User: How can a nanobody grip a site where acidic side chains surround a few hydrophobic ones, across a helix and a neighbouring strand? The target is a nucleotidyltransferase domain-containing protein from a Rhodospirillaceae bacterium.

Target: MADVATTSEAGWHLPPHLAVGLSPTRIWGVEEAYRTTRRVLAGQPVRVWLFGSYAQGTVSRHSDIDIAVEAIGPVDRARLSDLIEALEDSNIPYYVDVVEVPASDTDYRAELEKTGIPWPID

Starting nanobody: QVQLQESGGGLVQAGDSLRLSCAASGRTYSIRVMGWFRQAPGKEREFVAGINWYDGSTHYADFVKGRFTISRDNVKNTVYLQMNSLKPEDTAVYYCAAAIVSYPSISGRPYDYWGQGTQVTVSS

Structure prediction before any mutation:
Amino acid sequence: MADVATTSEAGWHLPPHLAVGLSPTRIWGVEEAYRTTRRVLAGQPVRVWLFGSYAQGTVSRHSDIDIAVEAIGPVDRARLSDLIEALEDSNIPYYVDVVEVPASDTDYRAELEKTGIPWPID
Amino acid sequence: QVQLQESGGGLVQAGDSLRLSCAASGRTYSIRVMGWFRQAPGKEREFVAGINWYDGSTHYADFVKGRFTISRDNVKNTVYLQMNSLKPEDTAVYYCAAAIVSYPSISGRPYDYWGQGTQVTVSS
Repeated sequence: MADVATTSEAGWHLPPHLAVGLSPTRIWGVEEAYRTTRRVLAGQPVRVWLFGSYAQGTVSRHSDIDIAVEAIGPVDRARLSDLIEALEDSNIPYYVDVVEVPASDTDYRAELEKTGIPWPID
Repeated sequence: QVQLQESGGGLVQAGDSLRLSCAASGRTYSIRVMGWFRQAPGKEREFVAGINWYDGSTHYADFVKGRFTISRDNVKNTVYLQMNSLKPEDTAVYYCAAAIVSYPSISGRPYDYWGQGTQVTVSS
């Protein structure tokens, strides 16, 4: 992924077909979750996906924003805790669930690659 | 962040029961799983029991085999380990642990916060 810190607003937006029927607050919420995740996990050797209802176009009143994080090299585990705290301290008015992808669970990873939306992380 | 404080350890005789407590403080609303681990001298730390904070589901290491029970009190943000039919082999430092990051399984998972430990000694 290219290092384009000066183009962070062009890094990722919720695809229009998945934004259909969502309030501006929900669209802002998922995009703010992306910006928070990118900021906190910058420089870490990770892959990140949006998954669940926001990735599948099935958002309801009770939907969480679901994020999966997979270590692809040495990761400072404290960064995952920092991410949780940053998301909780944000103005996002929805629950954001951060799921760590187990290194040994190839089925879980395969499902994320099939149904999730990759988030570009520097 | 989360702070964890164990209590209830001590010296008991084989066959006795003992109840450990772990009080959580700090960002307790973030806790997803609480667990108990133990470490005997010269051995690696091993999983004993875990409980999902929201749905209450529990998981136990095979060596527990119904002798230990994990439970929680959501009002007090406290987790308990009831240990029955104690054996000398159960002698260890028992650690409480908490996880705030979701993970697909409760056993074999990483934990984010740890207590200082409480000694349990079972004499024959």

Expert: It has to cover nonpolar surface while leaving charged groups with partners or water. All structures and binding outcomes here are computed predictions, not measurements. Numbering is sequential along each chain, not an antibody scheme.

User: Should I prioritize arginine in place of Tyr29 with valine in place of Ile100?

Expert: Yes, predicted binding rises, making this mutant the current lead. In CDR1, Tyr29 rests against target Glu88, whereas arginine forms a salt bridge with target Asp89. In CDR3, valine only grazes target Ser81 and Ile84, which isoleucine packs against. The pose also shifts, moving binder Arg27 from target Glu88 and Asp89 toward Asp82. Neither change can be credited alone.

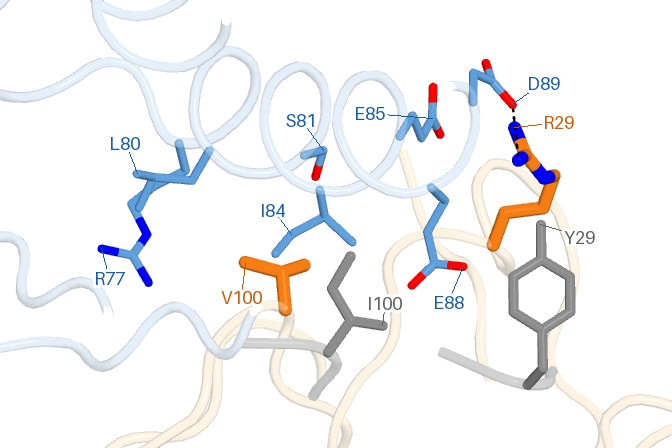
Arginine in place of Tyr29 and valine in place of Ile100, with old side chains gray, new ones orange, and target residues including Ile84 and Asp89 blue. Each close-up shows one of several predicted models, with close polar atoms joined by dashes; the description keeps to bonds found in a majority of the models.

User: With threonine in place of Arg27 and tyrosine in place of Arg29, does it bind more or less avidly?

Expert: Far less avidly, by prediction. These CDR1 changes remove the charges that pair with target Asp82, Glu85 and Asp89, a likely cause, though no reliable pose emerges.

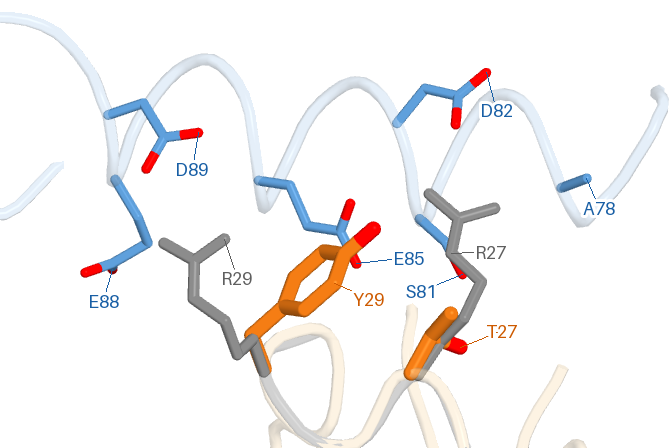
Threonine in place of Arg27 and tyrosine in place of Arg29, overlaid on the lead's pose near target Asp82, Glu85 and Asp89.

User: Is leucine in place of Val101 a gain-of-affinity change?

Expert: Yes, predicted affinity improves, and this becomes the current lead. The CDR3 valine touches target Leu80 and Glu100. Leucine keeps both and reaches target Ile84 and Val98, probably filling the hydrophobic space between helix and strand better.

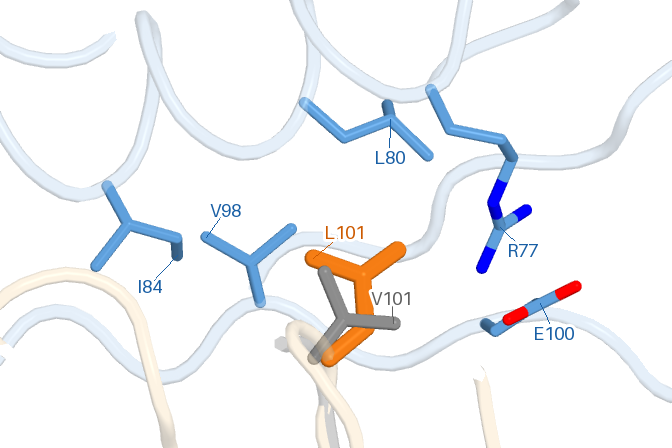
Leucine in place of Val101, among target Leu80, Ile84, Val98 and Glu100.

User: How does asparagine in place of Tyr103 alter recognition of the target?

Expert: Modelled recognition worsens. The CDR3 tyrosine lies against target Glu100 and Pro102, while asparagine merely brushes Val99 and Glu100. The ring's broad surface seems to matter.

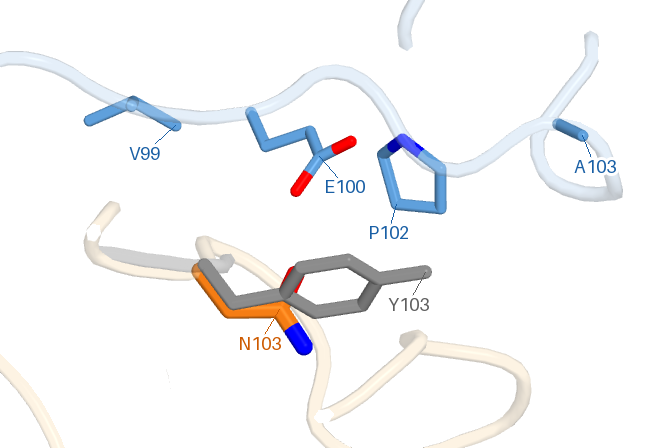
Asparagine in place of Tyr103, beside target Glu100 and Pro102.

User: Should I prioritize arginine in place of both Ser30 and Leu101?

Expert: No, predicted binding falls sharply. In the lead, CDR1's Ser30 hydrogen-bonds to target Ser81, and Leu101 occupies the hydrophobic patch. Long, charged side chains may fit poorly there, but the mutant has no dependable pose to show it.

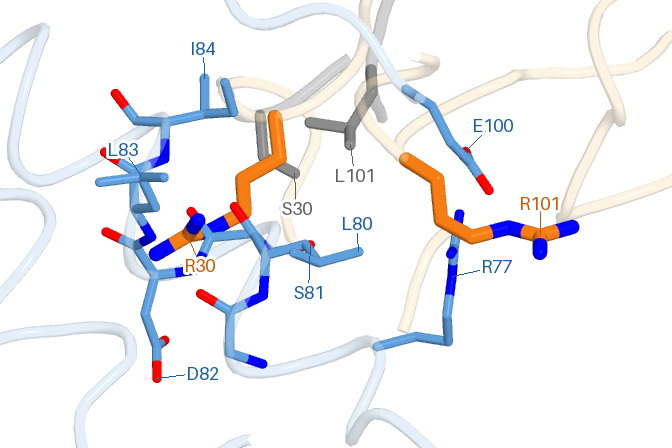
Arginine in place of Ser30 and Leu101, overlaid on the lead's pose near target Leu80, Ser81 and Ile84.

User: Is binding more or less avid with glycine in place of Arg27 and threonine in place of Tyr113?

Expert: Much less avid, the prediction says. Glycine cannot keep the salt bridges to target Asp82 and Glu85, whereas CDR3's Tyr113 only skims target Ser81. That points toward position 27, although the changes come together and the pose is uncertain.

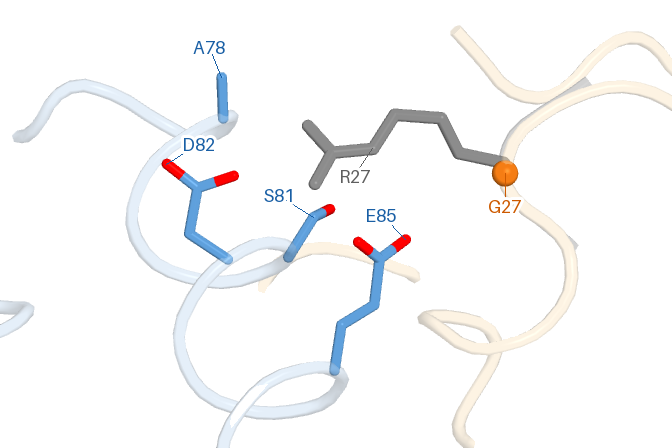
Glycine in place of Arg27, overlaid on the lead's pose near target Asp82 and Glu85.

User: Does isoleucine in place of Arg27 gain affinity?

Expert: No, it greatly reduces predicted affinity. Isoleucine touches target Glu85 but makes neither salt bridge, and binder Ser30 loses its hydrogen bond to target Ser81. This single change suggests that packing cannot replace arginine's charge here.

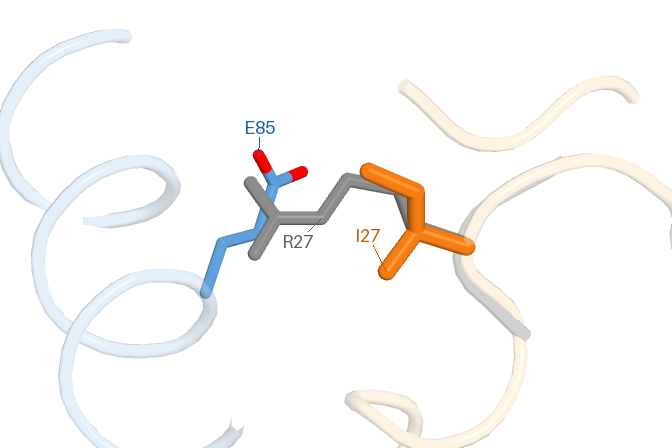
Isoleucine in place of Arg27 beside target Glu85, with the lead overlaid on the new pose.

User: How does tyrosine in place of both Arg27 and Ser30 affect recognition?

Expert: Predicted recognition is far worse. No trustworthy pose emerges, but losing the charge facing target Asp82 and Glu85 and adding bulk beside target Ser81 could both contribute.

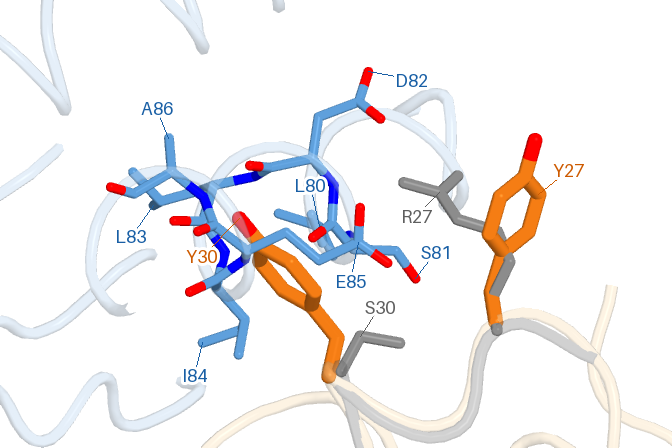
Tyrosine in place of Arg27 and Ser30, overlaid on the lead's pose near target Ser81, Asp82 and Glu85.

User: Is asparagine in place of Ser30 worth prioritizing?

Expert: No, expected binding drops steeply. Serine hydrogen-bonds to target Ser81 and touches Ile84. Asparagine sits against target Ile84 and Glu85 without that bond, so even a modestly larger polar group appears to fit badly.

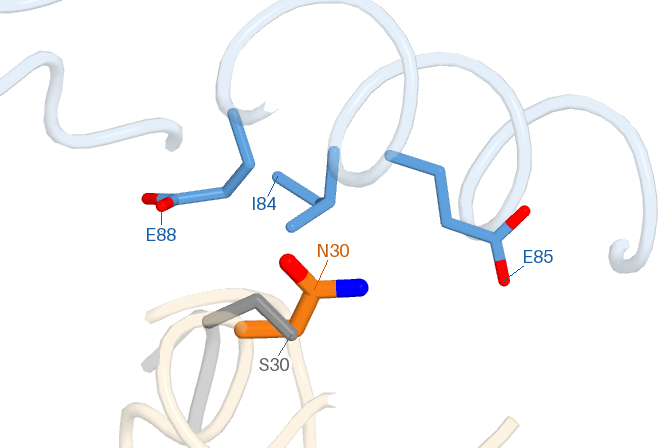
Asparagine in place of Ser30 near target Ile84 and Glu85, with the lead overlaid on the new pose.

User: Does glutamate in place of Tyr54 with valine in place of Ser102 bind more or less avidly?

Expert: Far less avidly, as modelled. In CDR2, glutamate trades packing against target Tyr95 for a hydrogen bond to it. In CDR3, valine loses serine's hydrogen bond to target Asp97 and backbone pairing with Val98, keeping only the pairing with Glu100. Disturbed strand pairing is a plausible cause, but neither change is isolated.

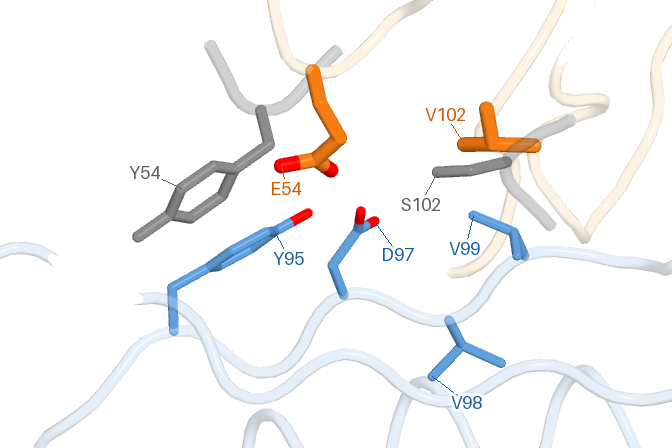
Glutamate in place of Tyr54 and valine in place of Ser102, near target Tyr95, Asp97 and Val98.

User: Is there an affinity gain from valine in place of Tyr54 with phenylalanine in place of Arg109?

Expert: No, computed affinity decreases. Valine still touches target Tyr95, and in CDR3 phenylalanine meets target Glu100, where arginine has no lasting partner. Binder Ser102 loses contact with target Val99, but these contacts do not clearly explain the decline.

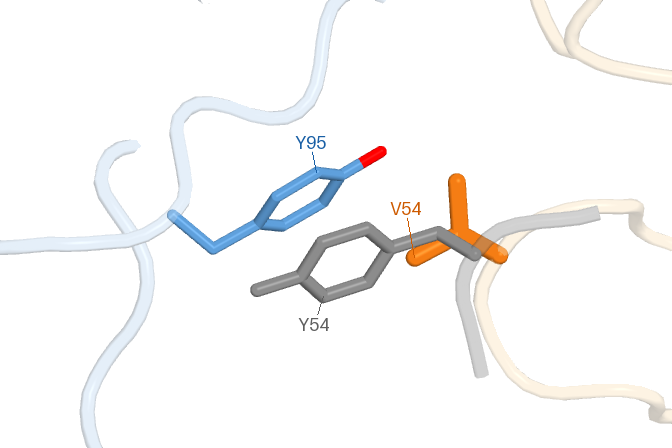
Valine in place of Tyr54, beside target Tyr95.

User: How does aspartate in place of Ser102 alter recognition?

Expert: Predicted recognition is about unchanged, so the lead keeps serine. Aspartate puts a like charge near target Asp97, yet preserves backbone pairing with target Val98 and Glu100. That pairing may matter more than the side-chain hydrogen bond.

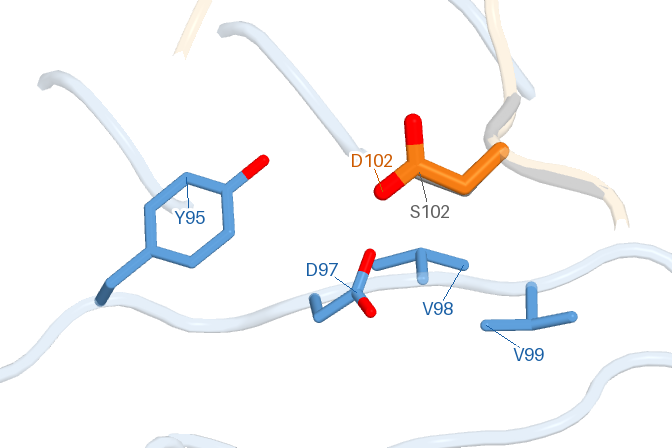
Aspartate in place of Ser102, beside target Asp97, Val98 and Val99.

User: Should I prioritize tryptophan in place of Tyr54?

Expert: There is no particular reason to, as predicted binding is about the same. Either ring rests against target Tyr95, and the larger one finds no new partner. Tyrosine stays.

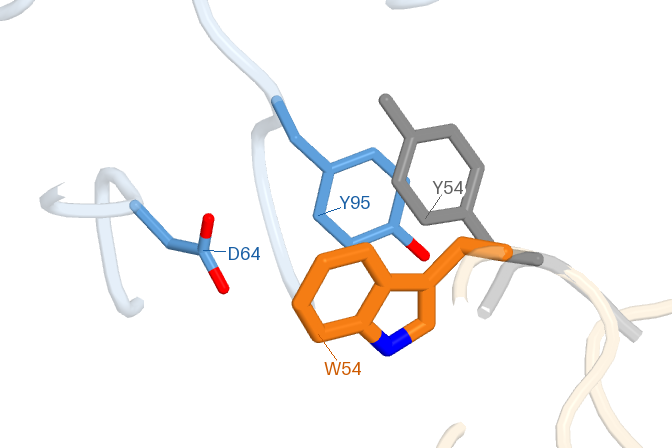
Tryptophan in place of Tyr54, with target Asp64 and Tyr95.

User: Is binding more or less avid with aspartate in place of Pro104?

Expert: Much less avid, by prediction. This CDR3 proline nestles against target Val99, Pro102 and Tyr108. Aspartate gives up that packing and approaches target Asp105, probably adding repulsion.

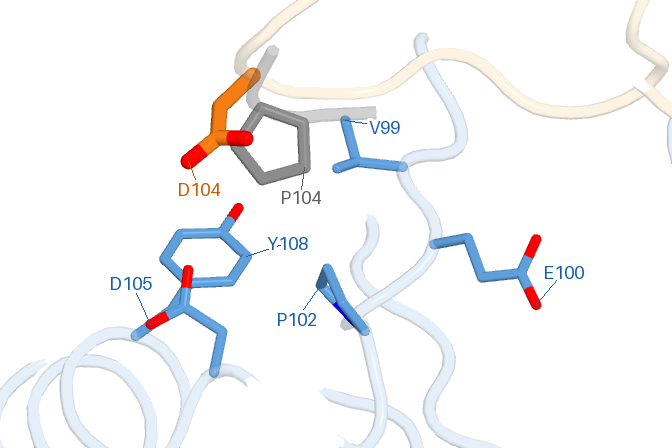
Aspartate in place of Pro104, near target Val99, Pro102, Asp105 and Tyr108.

User: Is leucine in place of Arg109 a gain-of-affinity change?

Expert: No, it lowers predicted affinity. Neither residue holds a stable target contact, so the effect may be indirect: binder Ser102 and Pro104 lose packing against target Val99, and binder Tyr103 against target Glu100.

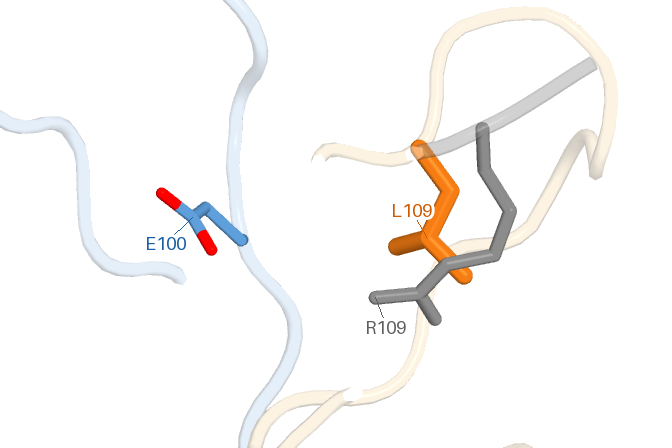
Leucine in place of Arg109, with target Glu100.

User: Which design comes out best overall?

Expert: The one with arginine in place of Tyr29, valine in place of Ile100 and leucine in place of Val101. It is predicted to bind better than the start, with moderate confidence in its interface.

Its sequence: QVQLQESGGGLVQAGDSLRLSCAASGRTRSIRVMGWFRQAPGKEREFVAGINWYDGSTHYADFVKGRFTISRDNVKNTVYLQMNSLKPEDTAVYYCAAAVLSYPSISGRPYDYWGQGTQVTVSS

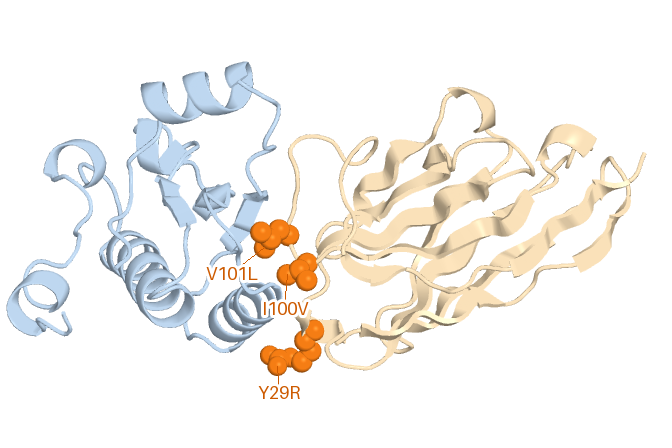
The final complex, with the target pale blue, the binder pale orange, and side chains that differ from the start as orange spheres.

User: What does this target want from a binder?

Expert: Along the acidic helix, the predictions favor binder Arg27 facing target Asp82 and Glu85, and a small Ser30 bonding to target Ser81. Binder Arg29 reaches target Asp89, though its benefit appears only together with binder Val100.

In CDR3, they favor hydrophobic Leu101 between helix and strand, a residue at 102 that preserves backbone pairing, and the rings of Tyr103 and Pro104 around target Pro102. Binder position 54 accepts tyrosine or tryptophan, and Arg109 is best kept despite lacking a steady contact.

They disfavor removing the binder's charge at 27, enlarging 30, or replacing the rings at 103 and 104 with small polar groups. Positive charge appears useful where it meets a specific carboxylate, but the target's acidity is no reason to add it everywhere.